# Nanobody design against a Bdellovibrionota PD(D/E)XK endonuclease domain

The target is a PD(D/E)XK endonuclease domain-containing protein from Bdellovibrionota, possibly just one domain of it.

Target sequence: MKIESELTLTKVPYKKLSGKAKETYNFQKVSAMLVDYGFATNWLNVDFESADFIAAHFNGVDIIKVQLKSRITISKKYMGKGKDIYICFPLGDSFCLVSHNKLVQYIGKATDWLKSYSWRKNNGYSAAQPSKKLKELLAKHLL

Starting nanobody: EVQLVESGGGLVQAGGSLRLSCVASGITSGLIVVAWYRQPPGNERDWVATIFTDDIFYADSVKGRFTVSRDNAKNTLYLQMNSLEPEDTATYYCWDFLLTIWGQGTLVTVSS

A model of the two together, with the target as the first chain:
């Protein structure tokens, strides 16, 4: 029995976390922020309609599907019939939560990403950093 | 092919009770986000209740009288309706948010 041992807590930089640990960390932070807006969250353990989690408002009627990304991402697979999917990603010191349709609109206004080979041929685009102009358009969607 | 089928509607006197069922056929993700709505004659659909995983939210007009429960083994959502009033007369629908599908409805008539 190790009754004389005590756990030592030493912080680990985010960048050293595994991909799964980063995903879990980000979900936990976003989930806590969403409670302040009146939303409960549920992580989907199976791949369903390309969503990572569901957020439901306590009013019982405002319900969204969310794809959690490590960086700003758009994909043609989210552009279909049915209810819009939301994209959530780190931006500045917070997270951006914005509908995919609106995000594509902003990207078309602020960048040439929709003319890129990746978007045109590979049906998607992802980038580490949004431009200054794109960040300005996204500011009102920060949590 | 996923379908929602409501049942259990009928005629009941005011103050009475009914239990509605919504059976999901096919595979769902465990009835994660499913709601009951109702449509009174000649009116639009009104929200009644939502089950979101283990949380249940109710419209103010039904709180304390209606209870939602589920049986995941049977892919079934229930609406227990007590202390029924004539204003509860409506066709009751279940709705699955993830699949964006409605059932065909079950008619509840509450007589005075």
């Amino acid at each position: 029995m190790k009754i004389e041992s005590e756990l030592t807590l030493t912080k680990v930089p985010y960048k050293k976390l595994s991909g799964k640990a980063k995903e879990t960390y980000n979900f936990q932070k976003v989930s806590a922020m969403l409670v302040d807006y009146g939303f409960a969250t549920n992580w989907l353990n199976v791949d369903f309609e390309s969503a990572d989690f569901i957020a439901a408002h306590f009013n019982g009627v405002d319900i969204i599907k969310v794809q959690l990304k490590s960086r700003i991402t758009i994909s043609k697979k989210y552009m279909g019939k049915g209810k819009d999917i939301y994209i959530c990603f780190p931006l500045g010191d917070s997270f951006c939560l914005v509908s995919h349709n609106k995000l594509v609109q902003y990207i078309g206004k602020a960048t040439d990403w929709l003319k890129s080979y990746s978007w045109r041929k590979n049906n998607g685009y992802s980038a580490a950093q949004p431009s200054k102009k794109l960040k300005e358009l996204l500011a009102k969607h920060l949590l | 092919e996923v379908q929602l089928v409501e049942s259990g509607g009928g005629l009941v006197q005011a103050g009475g009770s009914l239990r509605l069922s919504c059976v999901a056929s096919g595979i769902t993700s465990g009835l994660i986000v499913v709601a009951w709505y109702r449509q009174p004659p000649g009116n639009e659909r009104d929200w009644v209740a939502t089950i979101f995983t283990d949380d249940i939210f109710y419209a103010d007009s039904v709180k304390g009288r209606f209870t939602v429960s589920r049986d995941n083994a049977k892919n079934t959502l229930y609406l227990q309706m007590n202390s029924l009033e004539p204003e509860d007369t409506a066709t009751y629908y279940c709705w699955d948010f993830l699949l964006t599908i409605w059932g065909q409805g079950t008619l509840v008539t509450v007589s005075s």

The site spans strands carrying target A40 to N42, I54 to H57 and I63 to K65, plus neighboring loops. Nanobody CDR2 lies across the strands, CDR3 reaches toward target F48 and K65, and framework W47 rests on the target's N59 to V61 loop.

Numbering is sequential along each chain, with no antibody scheme, and all changes are to the nanobody. Every structure and effect on binding is computed, reflecting a model's judgment of the interface and no measurement.

## 1. T50R and L98Q

With T50R and L98Q, the design ranks far worse than the start and has no reliable pose. T50 in CDR2 hydrogen-bonds to the target's G60 backbone, while L98 in CDR3 lies against target F48 and I54. Arginine may crowd the first spot, and polar glutamine may suit the second poorly.

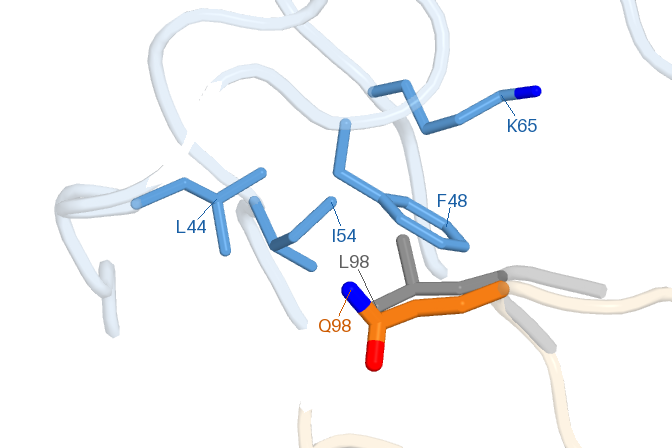
L98Q is overlaid on the earlier pose near L44, F48, I54 and K65, with the old side chain gray, the new one orange and target residues blue. Throughout, dashed lines are the polar contacts of just the one model drawn; the description keeps to bonds found in a majority of the models.

## 2. G30D and L99R

G30D and L99R are predicted to be harmless together, and the start remains the current lead. Position 30 in CDR1 stays clear of the target. R99 in CDR3 reaches target F48, which leucine does not steadily touch, but brings no evident gain.

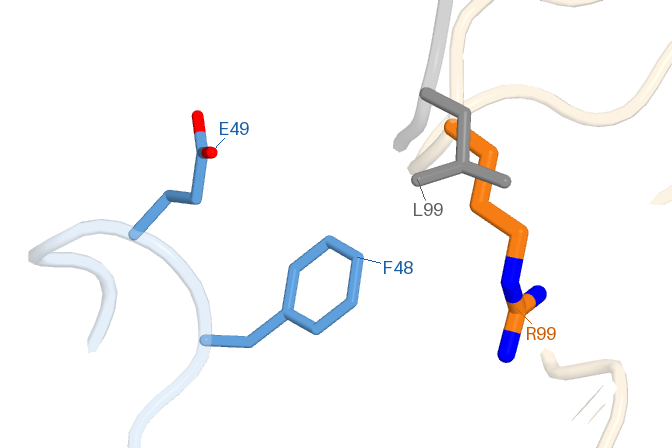
L99R is shown with target F48 and E49.

## 3. T53S and L99I

Predicted affinity is far lower with T53S and L99I, and the model cannot place the nanobody confidently. T53 in CDR2 rests against target N42, while L99 has no consistent partner. These contacts do not explain so large a loss from such conservative changes.

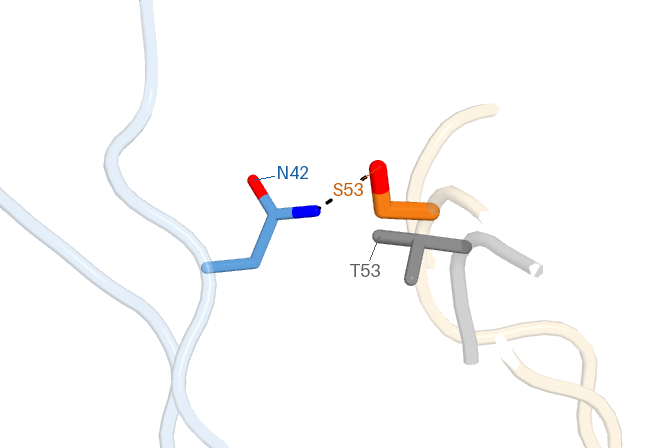
T53S is shown beside target N42.

## 4. F57Y and T100E

The design with F57Y and T100E ranks better and becomes the current lead. Y57 in CDR2 preserves the aromatic packing on target F58 and G60. T100 in CDR3 makes no steady contact, but E100 forms a salt bridge with target K65. That bridge plausibly outweighs repulsion from nearby target E49, though neither change is tested alone.

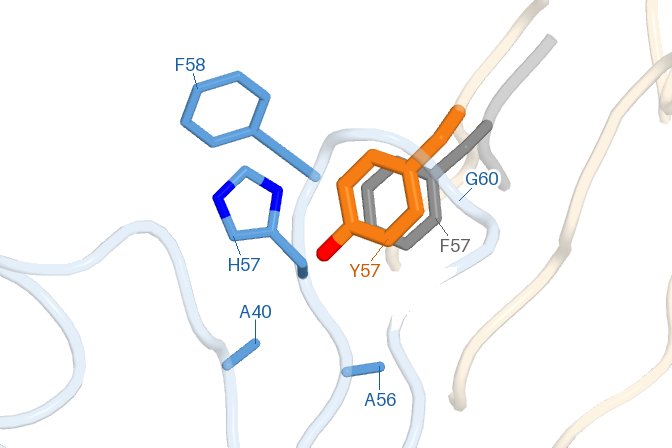
F57Y is shown with target A40, A56, H57, F58 and G60.

## 5. T53V and F97H

Adding T53V and F97H is predicted to be helpful, and both enter the current lead. V53 still meets target N42. In CDR3, F97 touches target I54, I63, I64, K65 and K83, whereas H97 retains only I63.

Meanwhile, nanobody F52 gains target A55, and L98 gains target L44 and a backbone hydrogen bond to K65. The smaller ring may let its neighbors settle closer, but valine could also contribute.

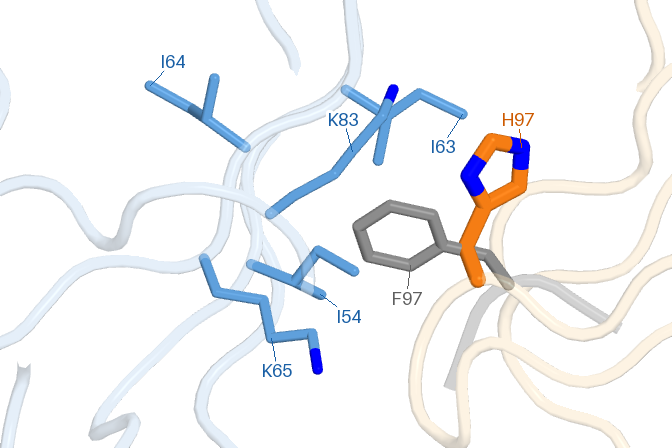
F97H is shown with target I54, I63, I64, K65 and K83.

## 6. V33A and F52M

V33A with F52M ranks far worse, leaving the pose uncertain. V33 in CDR1 touches target I54 and I63. F52 in CDR2 covers target A40 to N42 and I54 to A56, a broad patch that flexible methionine may fill less well than a flat ring.

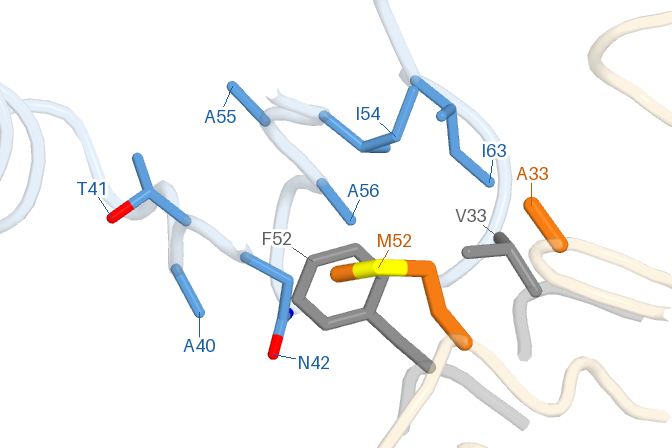
F52M and V33A are shown with target A40 to N42, I54 to A56 and I63.

## 7. V33A and L99R

Combining V33A with L99R gives higher predicted affinity, and the current lead takes both. A33 only grazes target I54. L99 by now rests on target F48, while R99 merely brushes F48 and E49. These lighter contacts do not account for the gain, though attraction between arginine and E49 may help. Since V33A is tolerated here, F52M is the likelier cause of design 6's loss.

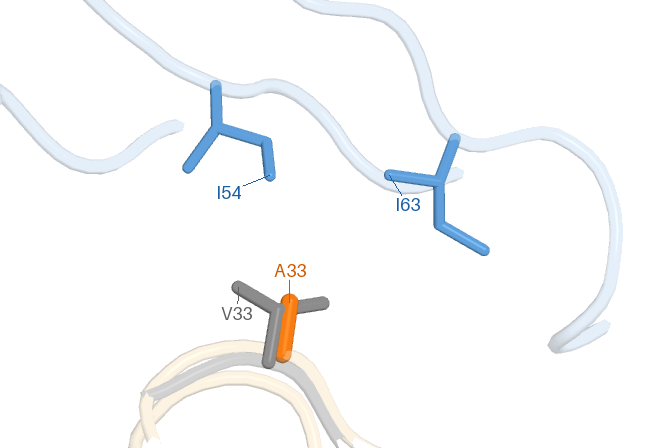
V33A is shown with target I54 and I63.

## 8. A33Y and T50D

A33Y and T50D are predicted to be very harmful, and no dependable pose emerges. Tyrosine may be too bulky for alanine's place beside target I54. Aspartate brings a charge to where T50 fits against the target's G60 backbone. Either could be responsible.

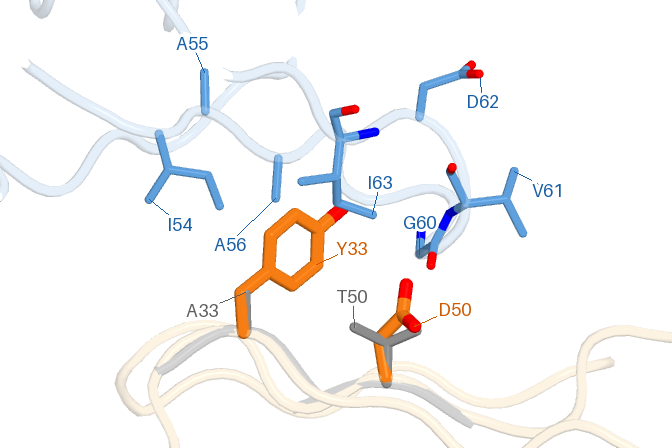
A33Y and T50D are overlaid on the earlier pose near target I54 to A56 and G60 to I63.

## 9. A33K and D55N

This design, carrying A33K and D55N, ranks far worse and lacks a settled pose. D55 in CDR2 only skims target A40. A long, charged lysine beside hydrophobic target I54 seems the likelier problem, although losing aspartate's charge may matter.

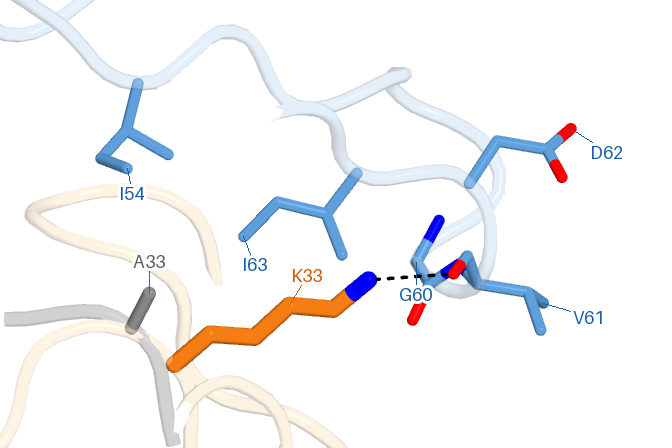
A33K is shown with target I54 and G60 to I63.

## 10. F52L and L98I

With F52L and L98I, predicted affinity is much lower and the binding position is unresolved. Both remain hydrophobic, which suggests that shape matters. Leucine lacks F52's flat face for the target strands. Isoleucine branches nearer the backbone, possibly disturbing L98's packing on target L44 and I54 or its backbone bond to K65.

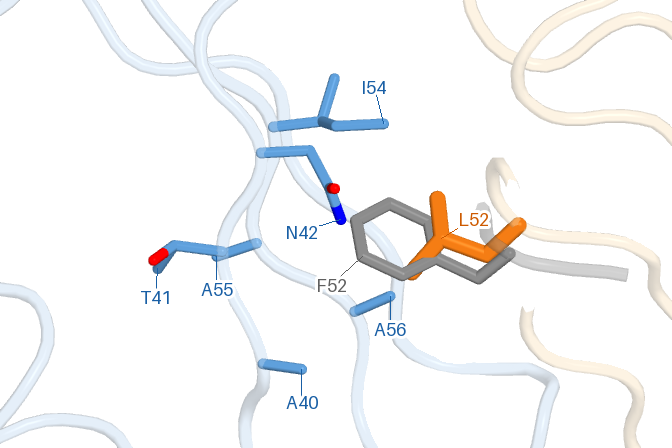
F52L is shown with target A40 to N42 and I54 to A56.

## 11. A33W and T50I

A33W plus T50I ranks far worse, with no convincing placement on the target. Tryptophan probably overfills the space beside target I54. Isoleucine keeps threonine's branching but lacks a hydroxyl to bond with the target's G60 backbone.

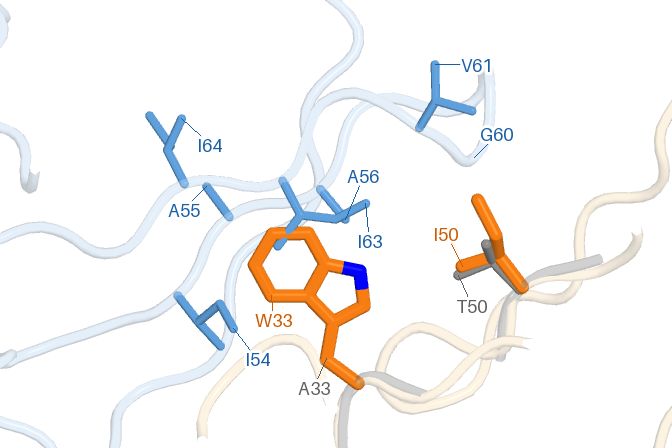
A33W and T50I are overlaid on the earlier pose near target I54 to A56, G60, V61, I63 and I64.

## 12. F52I and E100Q

The pair F52I and E100Q is predicted to be strongly harmful. I52 touches only target A56 and I63, abandoning most of phenylalanine's patch. In the current lead, E100 bridges to target K65 and hydrogen-bonds to the K83 backbone. Neutral Q100 loses both and just grazes target D84.

Nanobody L98 also loses target L44. New contacts from S29 to target F48 and from H97 to the target's I63 backbone apparently cannot compensate.

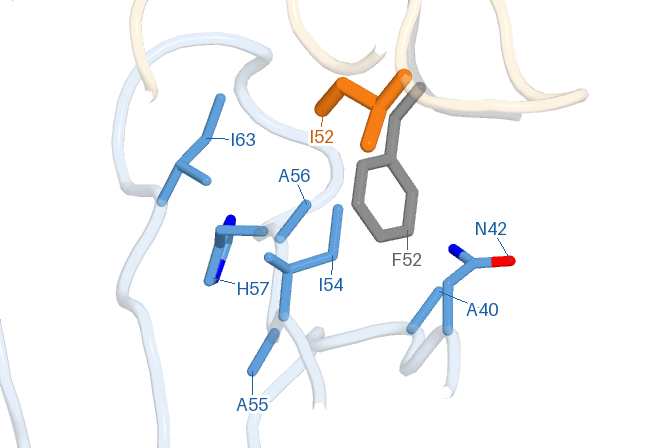
F52I is shown with target A40, N42, I54 to H57 and I63.

## 13. S29N and F52Y

Introducing S29N and F52Y makes the design rank far worse. In CDR1, a faint touch on target V46 and F48 shrinks to V46 alone. Y52 hydrogen-bonds to the backbone of target A40, N42 and I54, but no longer packs against T41, N42 or A55. Burying a hydroxyl may cost more than those bonds repay, though S29N could share the blame.

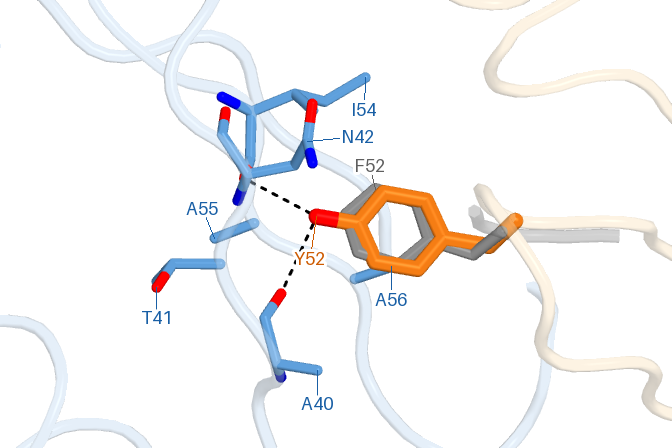
F52Y is shown with target A40 to N42 and I54 to A56.

## 14. T50F and L98H

T50F and L98H yield far lower predicted affinity. The nanobody shifts to a different pose, with F50 against target K132, K135 and E136, and H98 bonded to the target's L142 backbone. Disrupting the original fit at target G60, or at L44 and I54, probably makes the first site unfavorable.

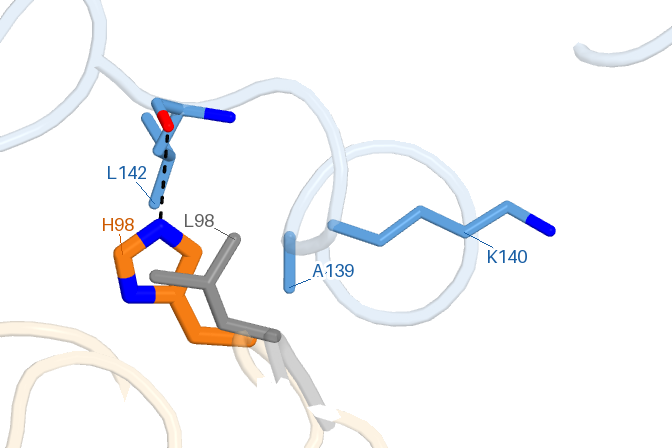
L98H is shown near target A139, K140 and L142, with the old binder overlaid on the new pose.

## 15. V53G and D55L

V53G and D55L leave the ranking about the same, so the current lead stands. G53 nearly loses target N42, but nanobody I32 moves against it, perhaps compensating. L55, like aspartate, scarcely reaches target A40.

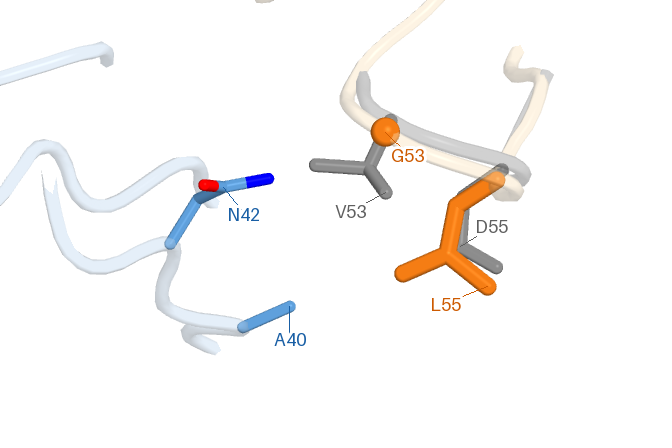
V53G and D55L are shown with target A40 and N42.

## What this target wants

Design 7 is the best overall, carrying V33A, T53V, F57Y, F97H, L99R and T100E. It ranks far better than the start, and its predicted interface is confident.

Final nanobody: EVQLVESGGGLVQAGGSLRLSCVASGITSGLIAVAWYRQPPGNERDWVATIFVDDIYYADSVKGRFTVSRDNAKNTLYLQMNSLEPEDTATYYCWDHLREIWGQGTLVTVSS

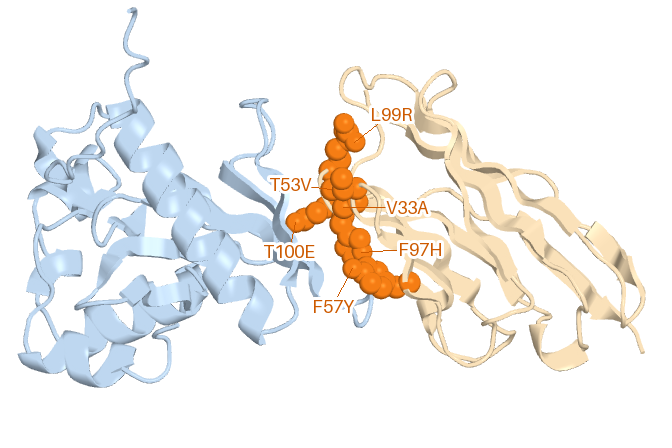
The final complex shows the target in pale blue, the nanobody in pale orange and side chains that differ from the start as orange spheres.

Changes come in pairs, so individual preferences are inferred. The predictions favor phenylalanine at nanobody position 52, spread across the target strands, and threonine at 50, bonded to the target's G60 backbone. Aromatic W47 and Y57 cover the loop around G60.

In CDR3, they favor leucine at 98 against target L44 and I54, glutamate at 100 beside target K65 and K83, and histidine at 97 on target I63. Position 33 appears to need a small side chain, while 30, 53 and 55 seem more forgiving.

The predictions argue against large residues at 33, neutralizing E100, and replacing T50, F52 or L98, even with close chemical relatives.